Target, ribonuclease VapC from Oxalobacteraceae (possibly one domain of it): MALILFDTNIFIDMLNGVHAATVELGHYDEPAISVITYMELRSGEISHPSDKPILDAVLSEFTVLQLDPQIVEYSIAIRGSGLVTPPKIKLPDAIIAATALSYGIPLVTRNTRDFTSARIAIHVPYDYDSNTGTTSNIQAPYSVPTTAGDPPLPRIP
Starting binder: MSEEDQEELLEDALRKAREYERSKDPSILRQTRFLLKVLQAGAGPEFIRRLERAFEERGFDYRFYLARR

Folding the sequences together gives this model.
């Protein structure tokens, strides 16, 4: 079962009561986040202490992917490319994209615009209207394309 | 966690439990357990008692869905 990477915004949506976000976070066997997302969520607990029990419960299911030299190199390339060719990508988002790229895994996010320049698979599980607090366009969960399992070559008689 | 959010999560957990009872798909069981874990962390004890009753009323073994080892 392959890892799948979640953007910070999906967790924020869950904490704000967006039901579709909670369902998406619980769907996958191997959910993961970048250490950057982990830091952002835990930092948010300082200003919102009531988030801690929910984050403890949810993040216990997640693999936290650390930075390594390949992720750093990819982050530099993705960030730098965005500085040359708009839209600009913030460094935290570049690191998240670089993590997905390094592991060869999809990123679950609401925000395709921030990742346009990254060559990673994006899964958008729903649209969210912050003005009305409503979700729309709920998508089926991501599924890995099934290209494995070609039949064995026939034996030559 | 708002009361509205709690109600939606409860309804979804019951739907997934019903689906698990039919399919025995371990992914559905894990998803059901995840929703219960979120509710256990975010809801108050009165709601948790109600959650347990809702499962038992439908013939779902609540302790099974909360099992952790």
């Amino acid at each position: 079962m392959a890892l799948i990477l979640f953007d910070t915004n999906i967790f924020i949506d869950m904490l704000n009561g967006v039901h579709a976000a909670t369902v998406e976070l619980g769907h996958y066997d191997e959910p993961a986040i970048s250490v950057i997302t982990y830091m952002e969520l835990r930092s948010g607990e300082i200003s919102h202490p009531s988030d801690k029990p929910i984050l403890d419960a949810v993040l216990s299911e997640f693999t936290v992917l650390q930075l390594d030299p390949q992720i750093v190199e990819y982050s530099i390339a993705i960030r730098g490319s965005g500085l040359v060719t708009p839209p600009k990508i913030k460094l935290p988002d570049a690191i998240i994209a670089a993590t997905a790229l390094s592991y060869g895994i999809p990123l679950v996010t609401r925000n395709t615009r921030d990742f346009t320049s990254a060559r990673i698979a994006i899964h958008v599980p729903y649209d969210y209207d912050s003005n009305t607090g409503t979700t729309s366009n709920i998508q089926a969960p991501y599924s890995v394309p099934t290209t494995a399992g070609d039949p064995p070559l026939p034996r030559i008689p | 966690m708002s009361e509205e959010d709690q109600e939606e999560l409860l309804e979804d957990a019951l739907r997934k439990a019903r689906e698990y009872e039919r399919s025995k798909d371990p992914s559905i069981l894990r998803q059901t357990r995840f929703l219960l874990k979120v509710l256990q962390a975010g809801a108050g004890p009165e709601f948790i008692r109600r959650l347990e009753r809702a499962f038992e009323e439908r013939g779902f073994d609540y302790r099974f869905y909360l099992a952790r080892r």
Every structure and outcome discussed here was computed rather than measured, so the effects described are likely but unverified predictions.

The first variant was A41W. A41 sits on the binder's second helix, where its small side chain rested against P53 and I54 of the target. The swap put the largest aromatic side chain in place of one of the smallest. It is expected to hurt binding, so the starting design remained the running best. W41 still touched P53 and I54, but the binder's K37 lost its H-bond to the target's S60. A likely reason is bulk: the large ring gained no new partner, and making room for it may have disturbed its neighbor.

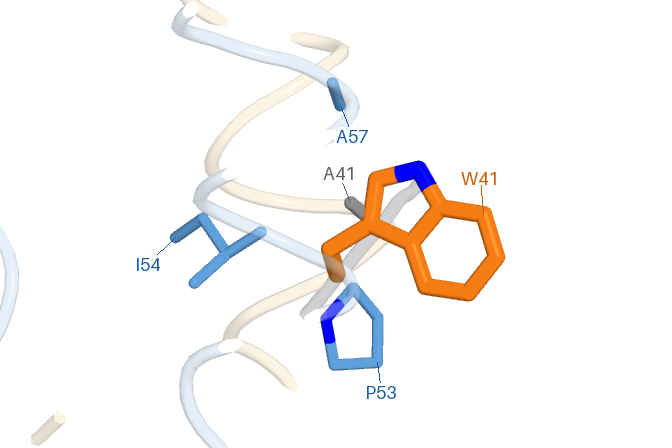
Close-up of A41W, with the old side chain in gray, the new one in orange and the target's P53, I54 and A57 in blue. The close-ups each come from a single predicted structure, whose polar contacts are dashed; a bond that most other predictions lack is treated as absent in the text.

Next came L9K, on the binder's first helix. L9 had lain against the target's H19 and T22, offering them a purely nonpolar surface. The swap to lysine is computed to be unfavorable, and the running best did not change. K9 formed an H-bond to the backbone of the target's G17 but gave up both of the leucine's contacts. Other binder residues lost ground too: D5 its contact with G17, Q31 its H-bond to the backbone of H27, and A41 its contact with P53. The probable cause is that a charged chain replaced a nonpolar one, and a single new H-bond did not make up for it.

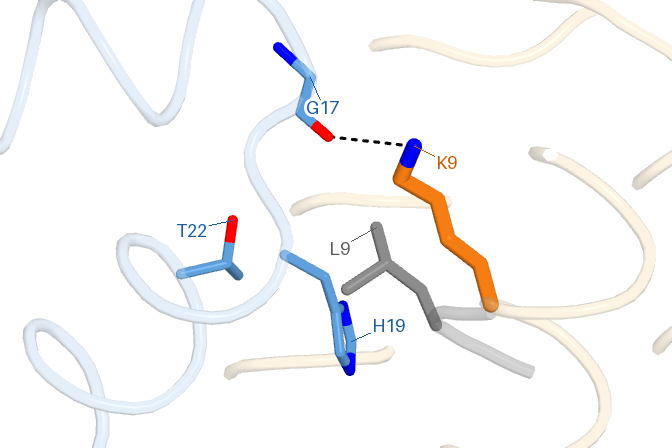
Close-up of L9K beside the target's G17, H19 and T22.

The third variant, E8R, reversed a charge one position earlier on the same helix. E8 had been in contact with the target's H19. The variant is a better predicted binder than the starting design, and E8R was carried forward as the new running best. R8 touched H19 just as E8 had, with no other change in the contacts. The improvement therefore has no visible explanation in the interface, and it would be unsafe to credit it to a particular new interaction.

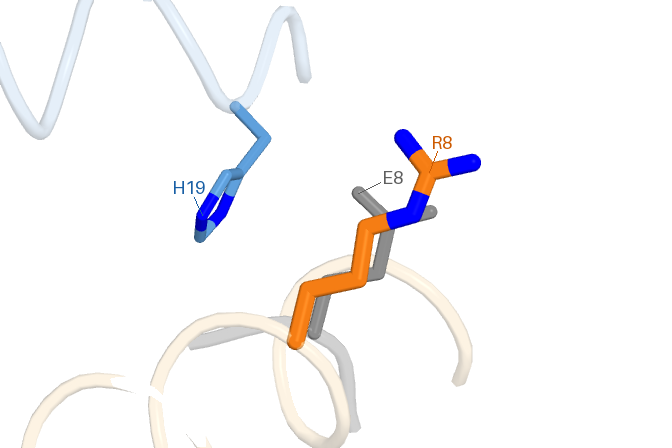
Close-up of E8R beside the target's H19.

L9V returned to position 9, where leucine still touched the target's H19 and T22 in the running best. This swap kept the side chain nonpolar but made it smaller. It is expected to make little difference to affinity, and L9 was retained. V9 kept the contact with H19 and lost the one with T22, while the binder's Q31 lost an H-bond to the side chain of H27. The likely lesson is that nonpolar character matters more here than the exact size of the side chain.

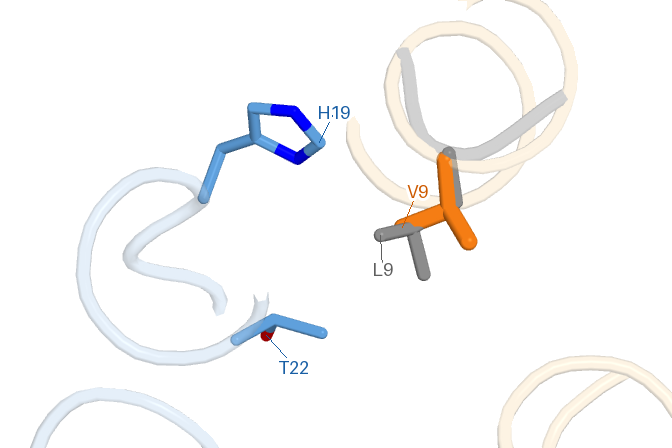
Close-up of L9V beside the target's H19 and T22.

The D5Q variant changed a residue near the start of the first helix. D5 carried a negative charge on a short side chain and rested against the target's G17. Glutamine is longer, polar and uncharged. The swap is expected to enhance affinity, and D5Q joined E8R in the running best. Q5 still met G17, and the only other difference was a loss: Q31 no longer made its H-bond to the side chain of H27. The contacts do not account for the gain, though the longer side chain may simply suit this spot better.

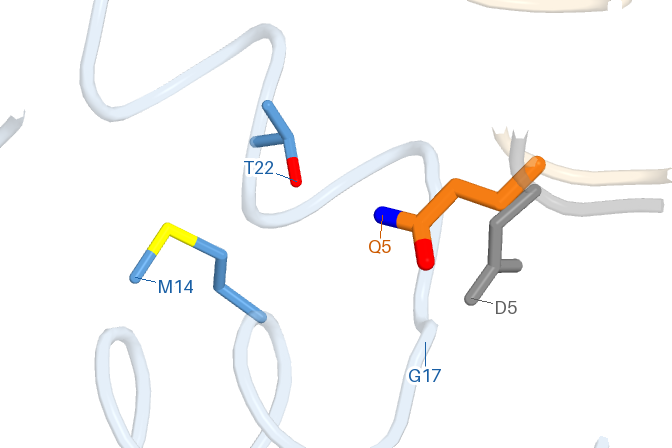
Close-up of D5Q beside the target's M14, G17 and T22.

E19R was another charge reversal, this time further along the first helix, where E19 had no steady contact with the target. The predicted binding was essentially unchanged, so the running best kept E19. R19 found no steady partner on the target either. That fits a position too remote from the interface for its charge to matter much.

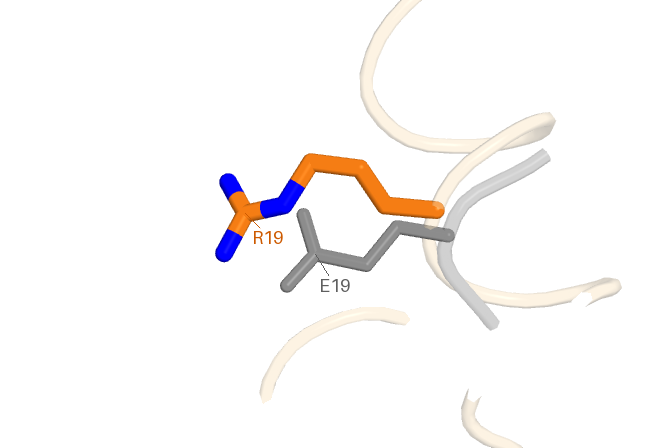
Close-up of E19R, with no target residue near enough to be drawn.

R68Q tested a loop residue close to the end of the binder. In the running best, R68 formed a salt bridge with the target's E61. The swap removed the positive charge but kept a polar side chain. It is computed to be roughly neutral, and R68 stayed. Q68 had no steady contact with the target, so the salt bridge was lost at no clear cost. One plausible reason is that K37 of the binder also pairs with E61, which would make the contribution from R68 partly redundant.

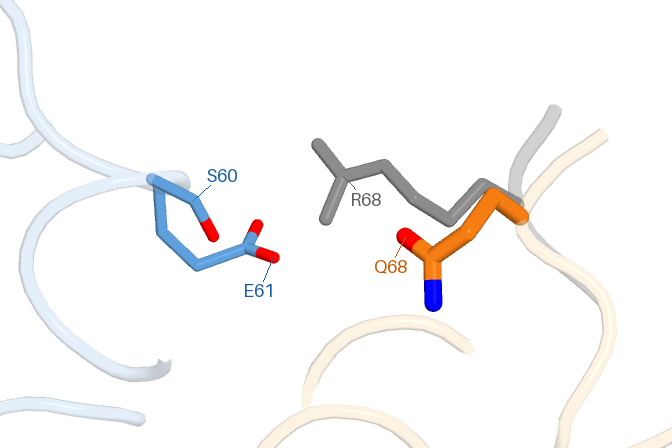
Close-up of R68Q beside the target's S60 and E61.

In D12E, the negative charge stayed and the side chain grew slightly longer. D12, on the first helix, had made an H-bond to the target's H19 and packed against it as well. This variant is a better predicted binder than the running best, and D12E was carried forward with D5Q and E8R. E12 left H19 and lay against the target's V23 instead, while the binder's L9 also lost its contact with H19. By a simple count of interactions this looks like a loss, so the contacts alone do not explain the improvement. The extra length probably lets the side chain reach V23, but whether that contact is the source of the gain remains open.

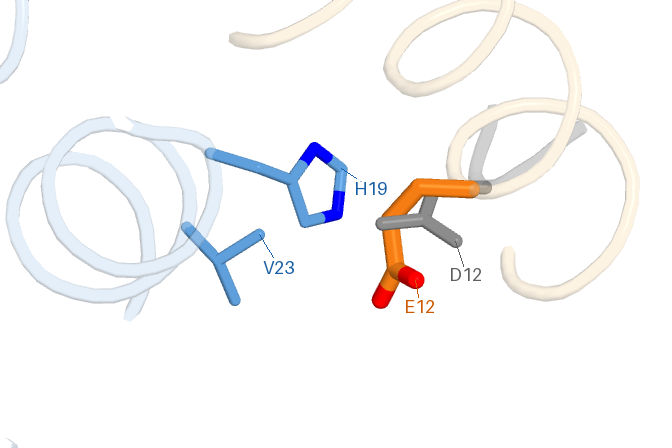
Close-up of D12E beside the target's H19 and V23.

V38K took the trials back to the second helix. V38 is a compact nonpolar residue that sat against the target's T22. Lysine is longer, more flexible and positively charged. The swap is expected to hurt binding badly, by a wide margin, and V38 was kept. Yet K38 touched more of the target than valine had: M14, T22 and I54, with an H-bond to T22. The binder's A41 lost its contact with I54. The likely problem is the charge, which now sits among largely nonpolar surroundings where it is costly to bury. This is a useful warning that more contacts need not mean better predicted binding.

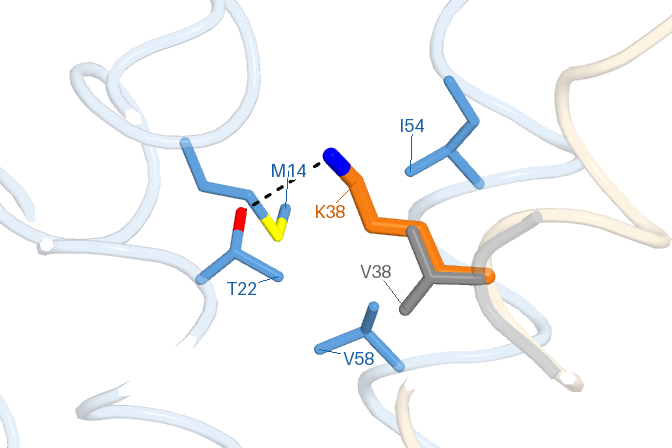
Close-up of V38K beside the target's M14, T22, I54 and V58.

With R8S, attention returned to position 8, where the arginine of the running best touched the target's H19. Serine is much shorter and carries no charge. The variant is predicted to bind about as well as the running best, which kept R8. S8 stayed in contact with H19 and added an H-bond to it. Even so, the new H-bond brought no clear predicted benefit, and losing the long charged chain brought no clear penalty.

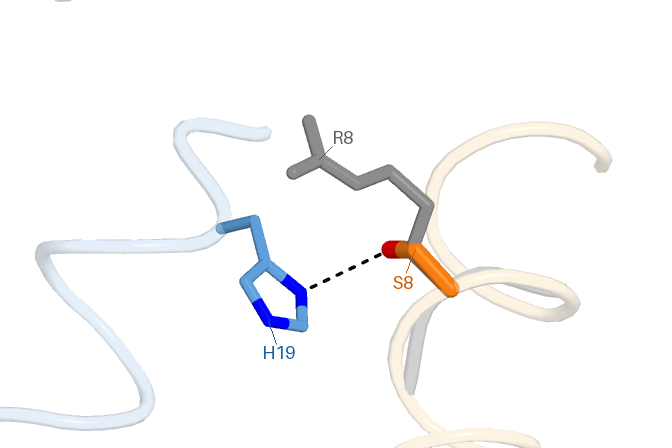
Close-up of R8S beside the target's H19.

R8N was a similar test, with a small polar amide replacing the arginine that rested against the target's H19. No real change in affinity is expected, so R8 was retained. N8 kept the contact with H19, and nothing else in the interface was altered. As with serine, an uncharged polar side chain seems to be tolerated here.

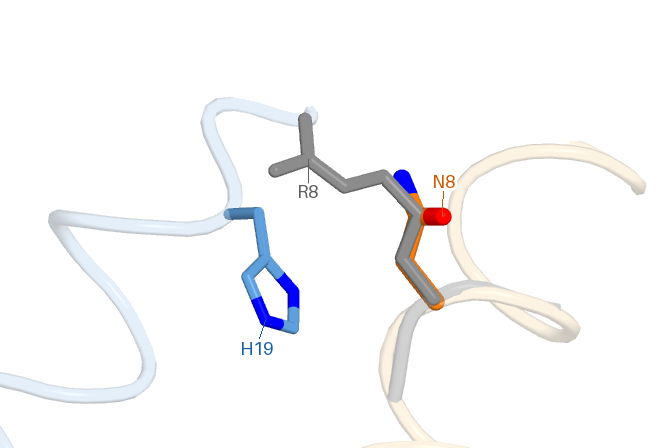
Close-up of R8N beside the target's H19.

The R8Q variant used the longer amide at the same position, again replacing an arginine in contact with the target's H19. It too came out level with the running best in predicted binding, and the arginine stayed. Q8 touched H19, while V38 on the binder's other helix lost its contact with T22. The outcome suggests that side-chain length matters little at position 8, at least in this version of the design.

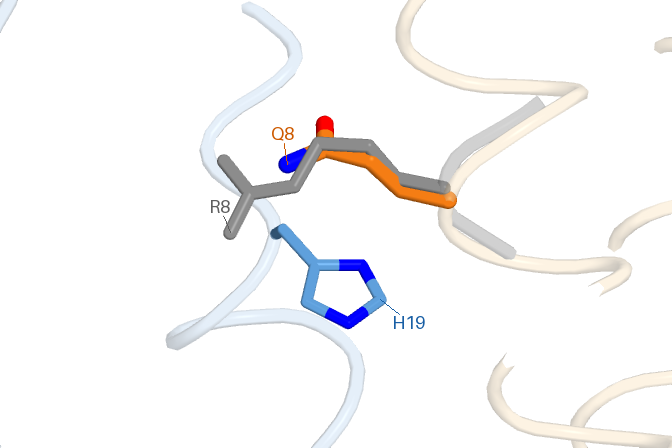
Close-up of R8Q beside the target's H19.

Q5E put a negative charge back at position 5, now on a longer side chain than the original aspartate. Q5 had been resting against the target's G17. The swap is expected to be neither a clear help nor a clear harm, and Q5 remained. E5 turned from G17 to H19, packing against it and making an H-bond, and the binder's L9 also regained contact with H19. Since glutamate matched glutamine, negative charge alone probably does not explain why aspartate was the poorer choice here. Length remains a reasonable guess.

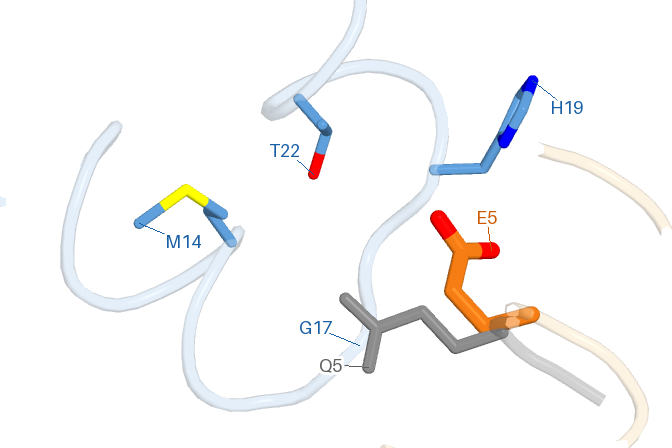
Close-up of Q5E beside the target's M14, G17, H19 and T22.

R8E restored the starting residue at position 8, but within the improved design that also carried Q5 and E12. The arginine it replaced touched the target's H19. The variant is computed to be about equal to the running best, which was left as it was. E8 touched H19 as well. The advantage of arginine over glutamate, predicted in the starting design, was therefore not seen clearly in this later one. The effect of a swap can depend on the sequence around it, and the contacts do not show why it did so here.

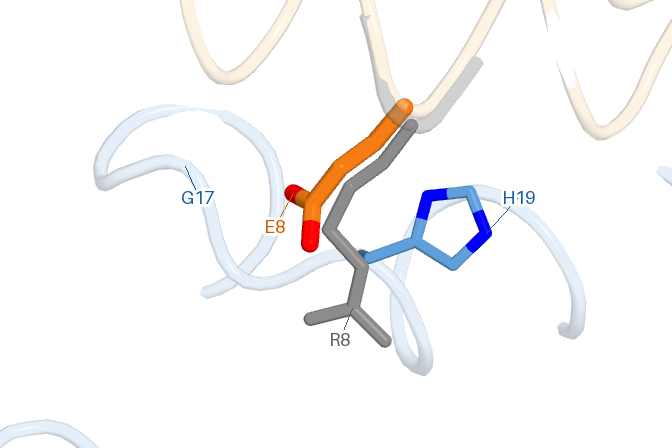
Close-up of R8E beside the target's G17 and H19.

S27H changed a residue on the second helix that made an H-bond to the target's D29. Histidine is larger and aromatic but can still form H-bonds. Predicted affinity held steady, and S27 was kept. H27 of the binder preserved the H-bond to D29 and packed against it too. The binder's R30 shifted its interactions, gaining a salt bridge with the target's E61 but losing its H-bonds to the backbone of G26 and H27 and its contact with Y28. These gains and losses may roughly cancel.

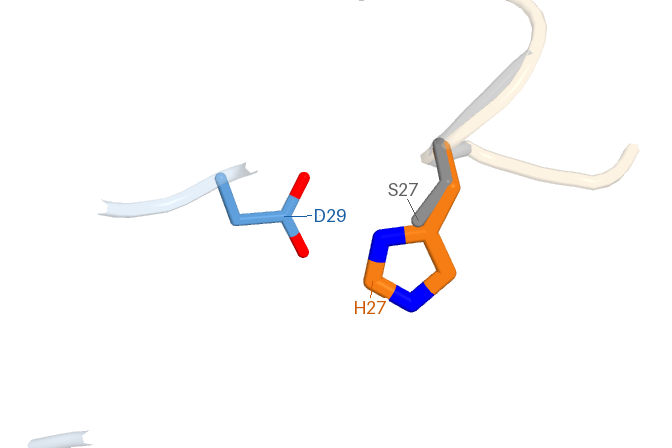
Close-up of S27H beside the target's D29, with the old binder laid onto the new pose.

E12V exchanged the charged residue at position 12, which lay against the target's V23, for a shorter nonpolar one. On paper, valine might seem a natural partner for another valine. The swap is nevertheless expected to reduce affinity, and E12 stayed in the running best. V12 met H19 rather than V23. Elsewhere on the binder, Q5 gained an H-bond to the backbone of N16, L9 a contact with H19, and K16 one with V23. Against that, R8 lost H19, S27 its H-bond to D29, and R30 its H-bond to the backbone of G26. The likely reason is that position 12 favors a charged side chain over a nonpolar one.

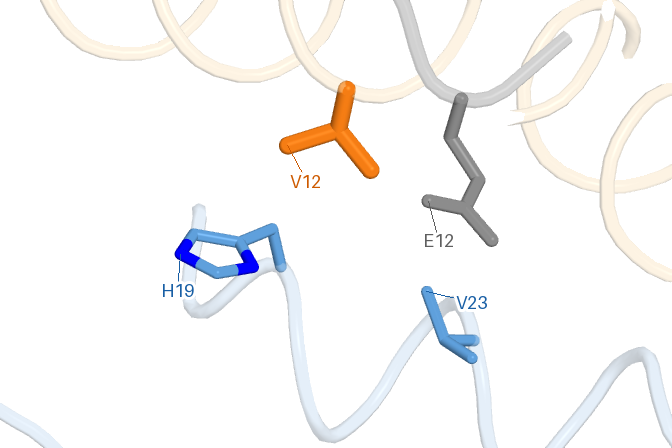
Close-up of E12V beside the target's H19 and V23.

Q5M kept a long side chain at position 5 but removed its polar amide. Q5 had been touching the target's G17. The variant is predicted to perform on a par with the running best, so Q5 was retained. M5 held the contact with G17, while the binder's V38 lost its contact with T22. Glutamine, glutamate and methionine, all longer than aspartate, thus gave similar predictions, which fits the idea that reach matters more than polarity here.

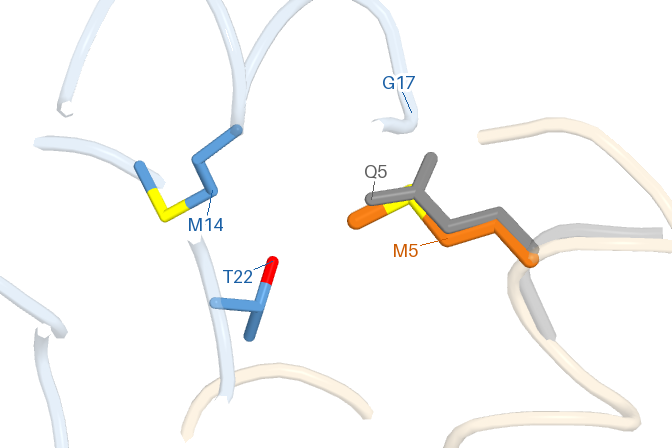
Close-up of Q5M beside the target's M14, G17 and T22.

The overall best design is therefore the start with D5Q, E8R and D12E, and it is a far better predicted binder than the starting design.
Final binder: MSEEQQERLLEEALRKAREYERSKDPSILRQTRFLLKVLQAGAGPEFIRRLERAFEERGFDYRFYLARR

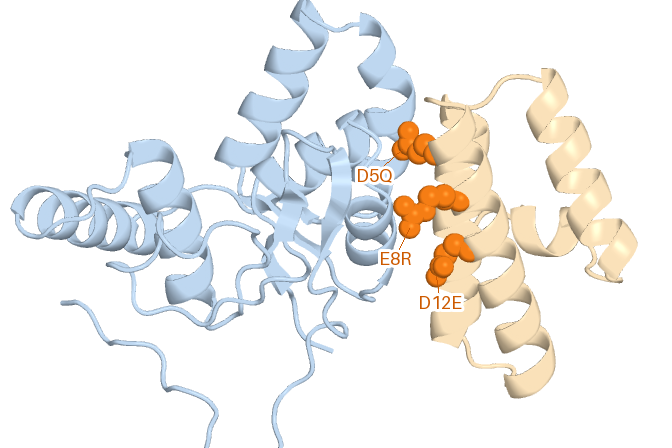
The whole final complex, with the target in pale blue, the binder in pale orange and the side chains that differ from the start as orange spheres.

What does this target want from a binder? The predictions favor a second helix that combines polar anchors with a nonpolar strip. In the final model, R30 pairs with the target's D29 and makes H-bonds to the backbone of G26, H27 and Y28. Q31 also bonds to the backbone of H27, and K37 pairs with E61 and bonds to S60. F34 fills the space around T22, L25, G26 and V58. None of these four was varied, so their importance is inferred from their contacts alone.

The tested positions give firmer guidance. Position 38 should stay nonpolar, since lysine there carried the heaviest predicted penalty. Position 9 also calls for a nonpolar side chain: leucine and valine were about equal, and lysine was worse. Position 41, against P53 and I54, favors a small residue over a bulky ring. Position 12 favors glutamate over both aspartate and valine, and position 5 seems to want a side chain longer than aspartate.

Position 8 is more forgiving. Arginine helped in the starting design, but several polar or charged residues did equally well later. Serine and histidine were interchangeable at position 27, and the single swaps tried at 19 and 68 made no clear difference. Above all, the predictions favor keeping charge out of the nonpolar strip and bulk away from position 41, and they caution against judging a swap by its number of contacts.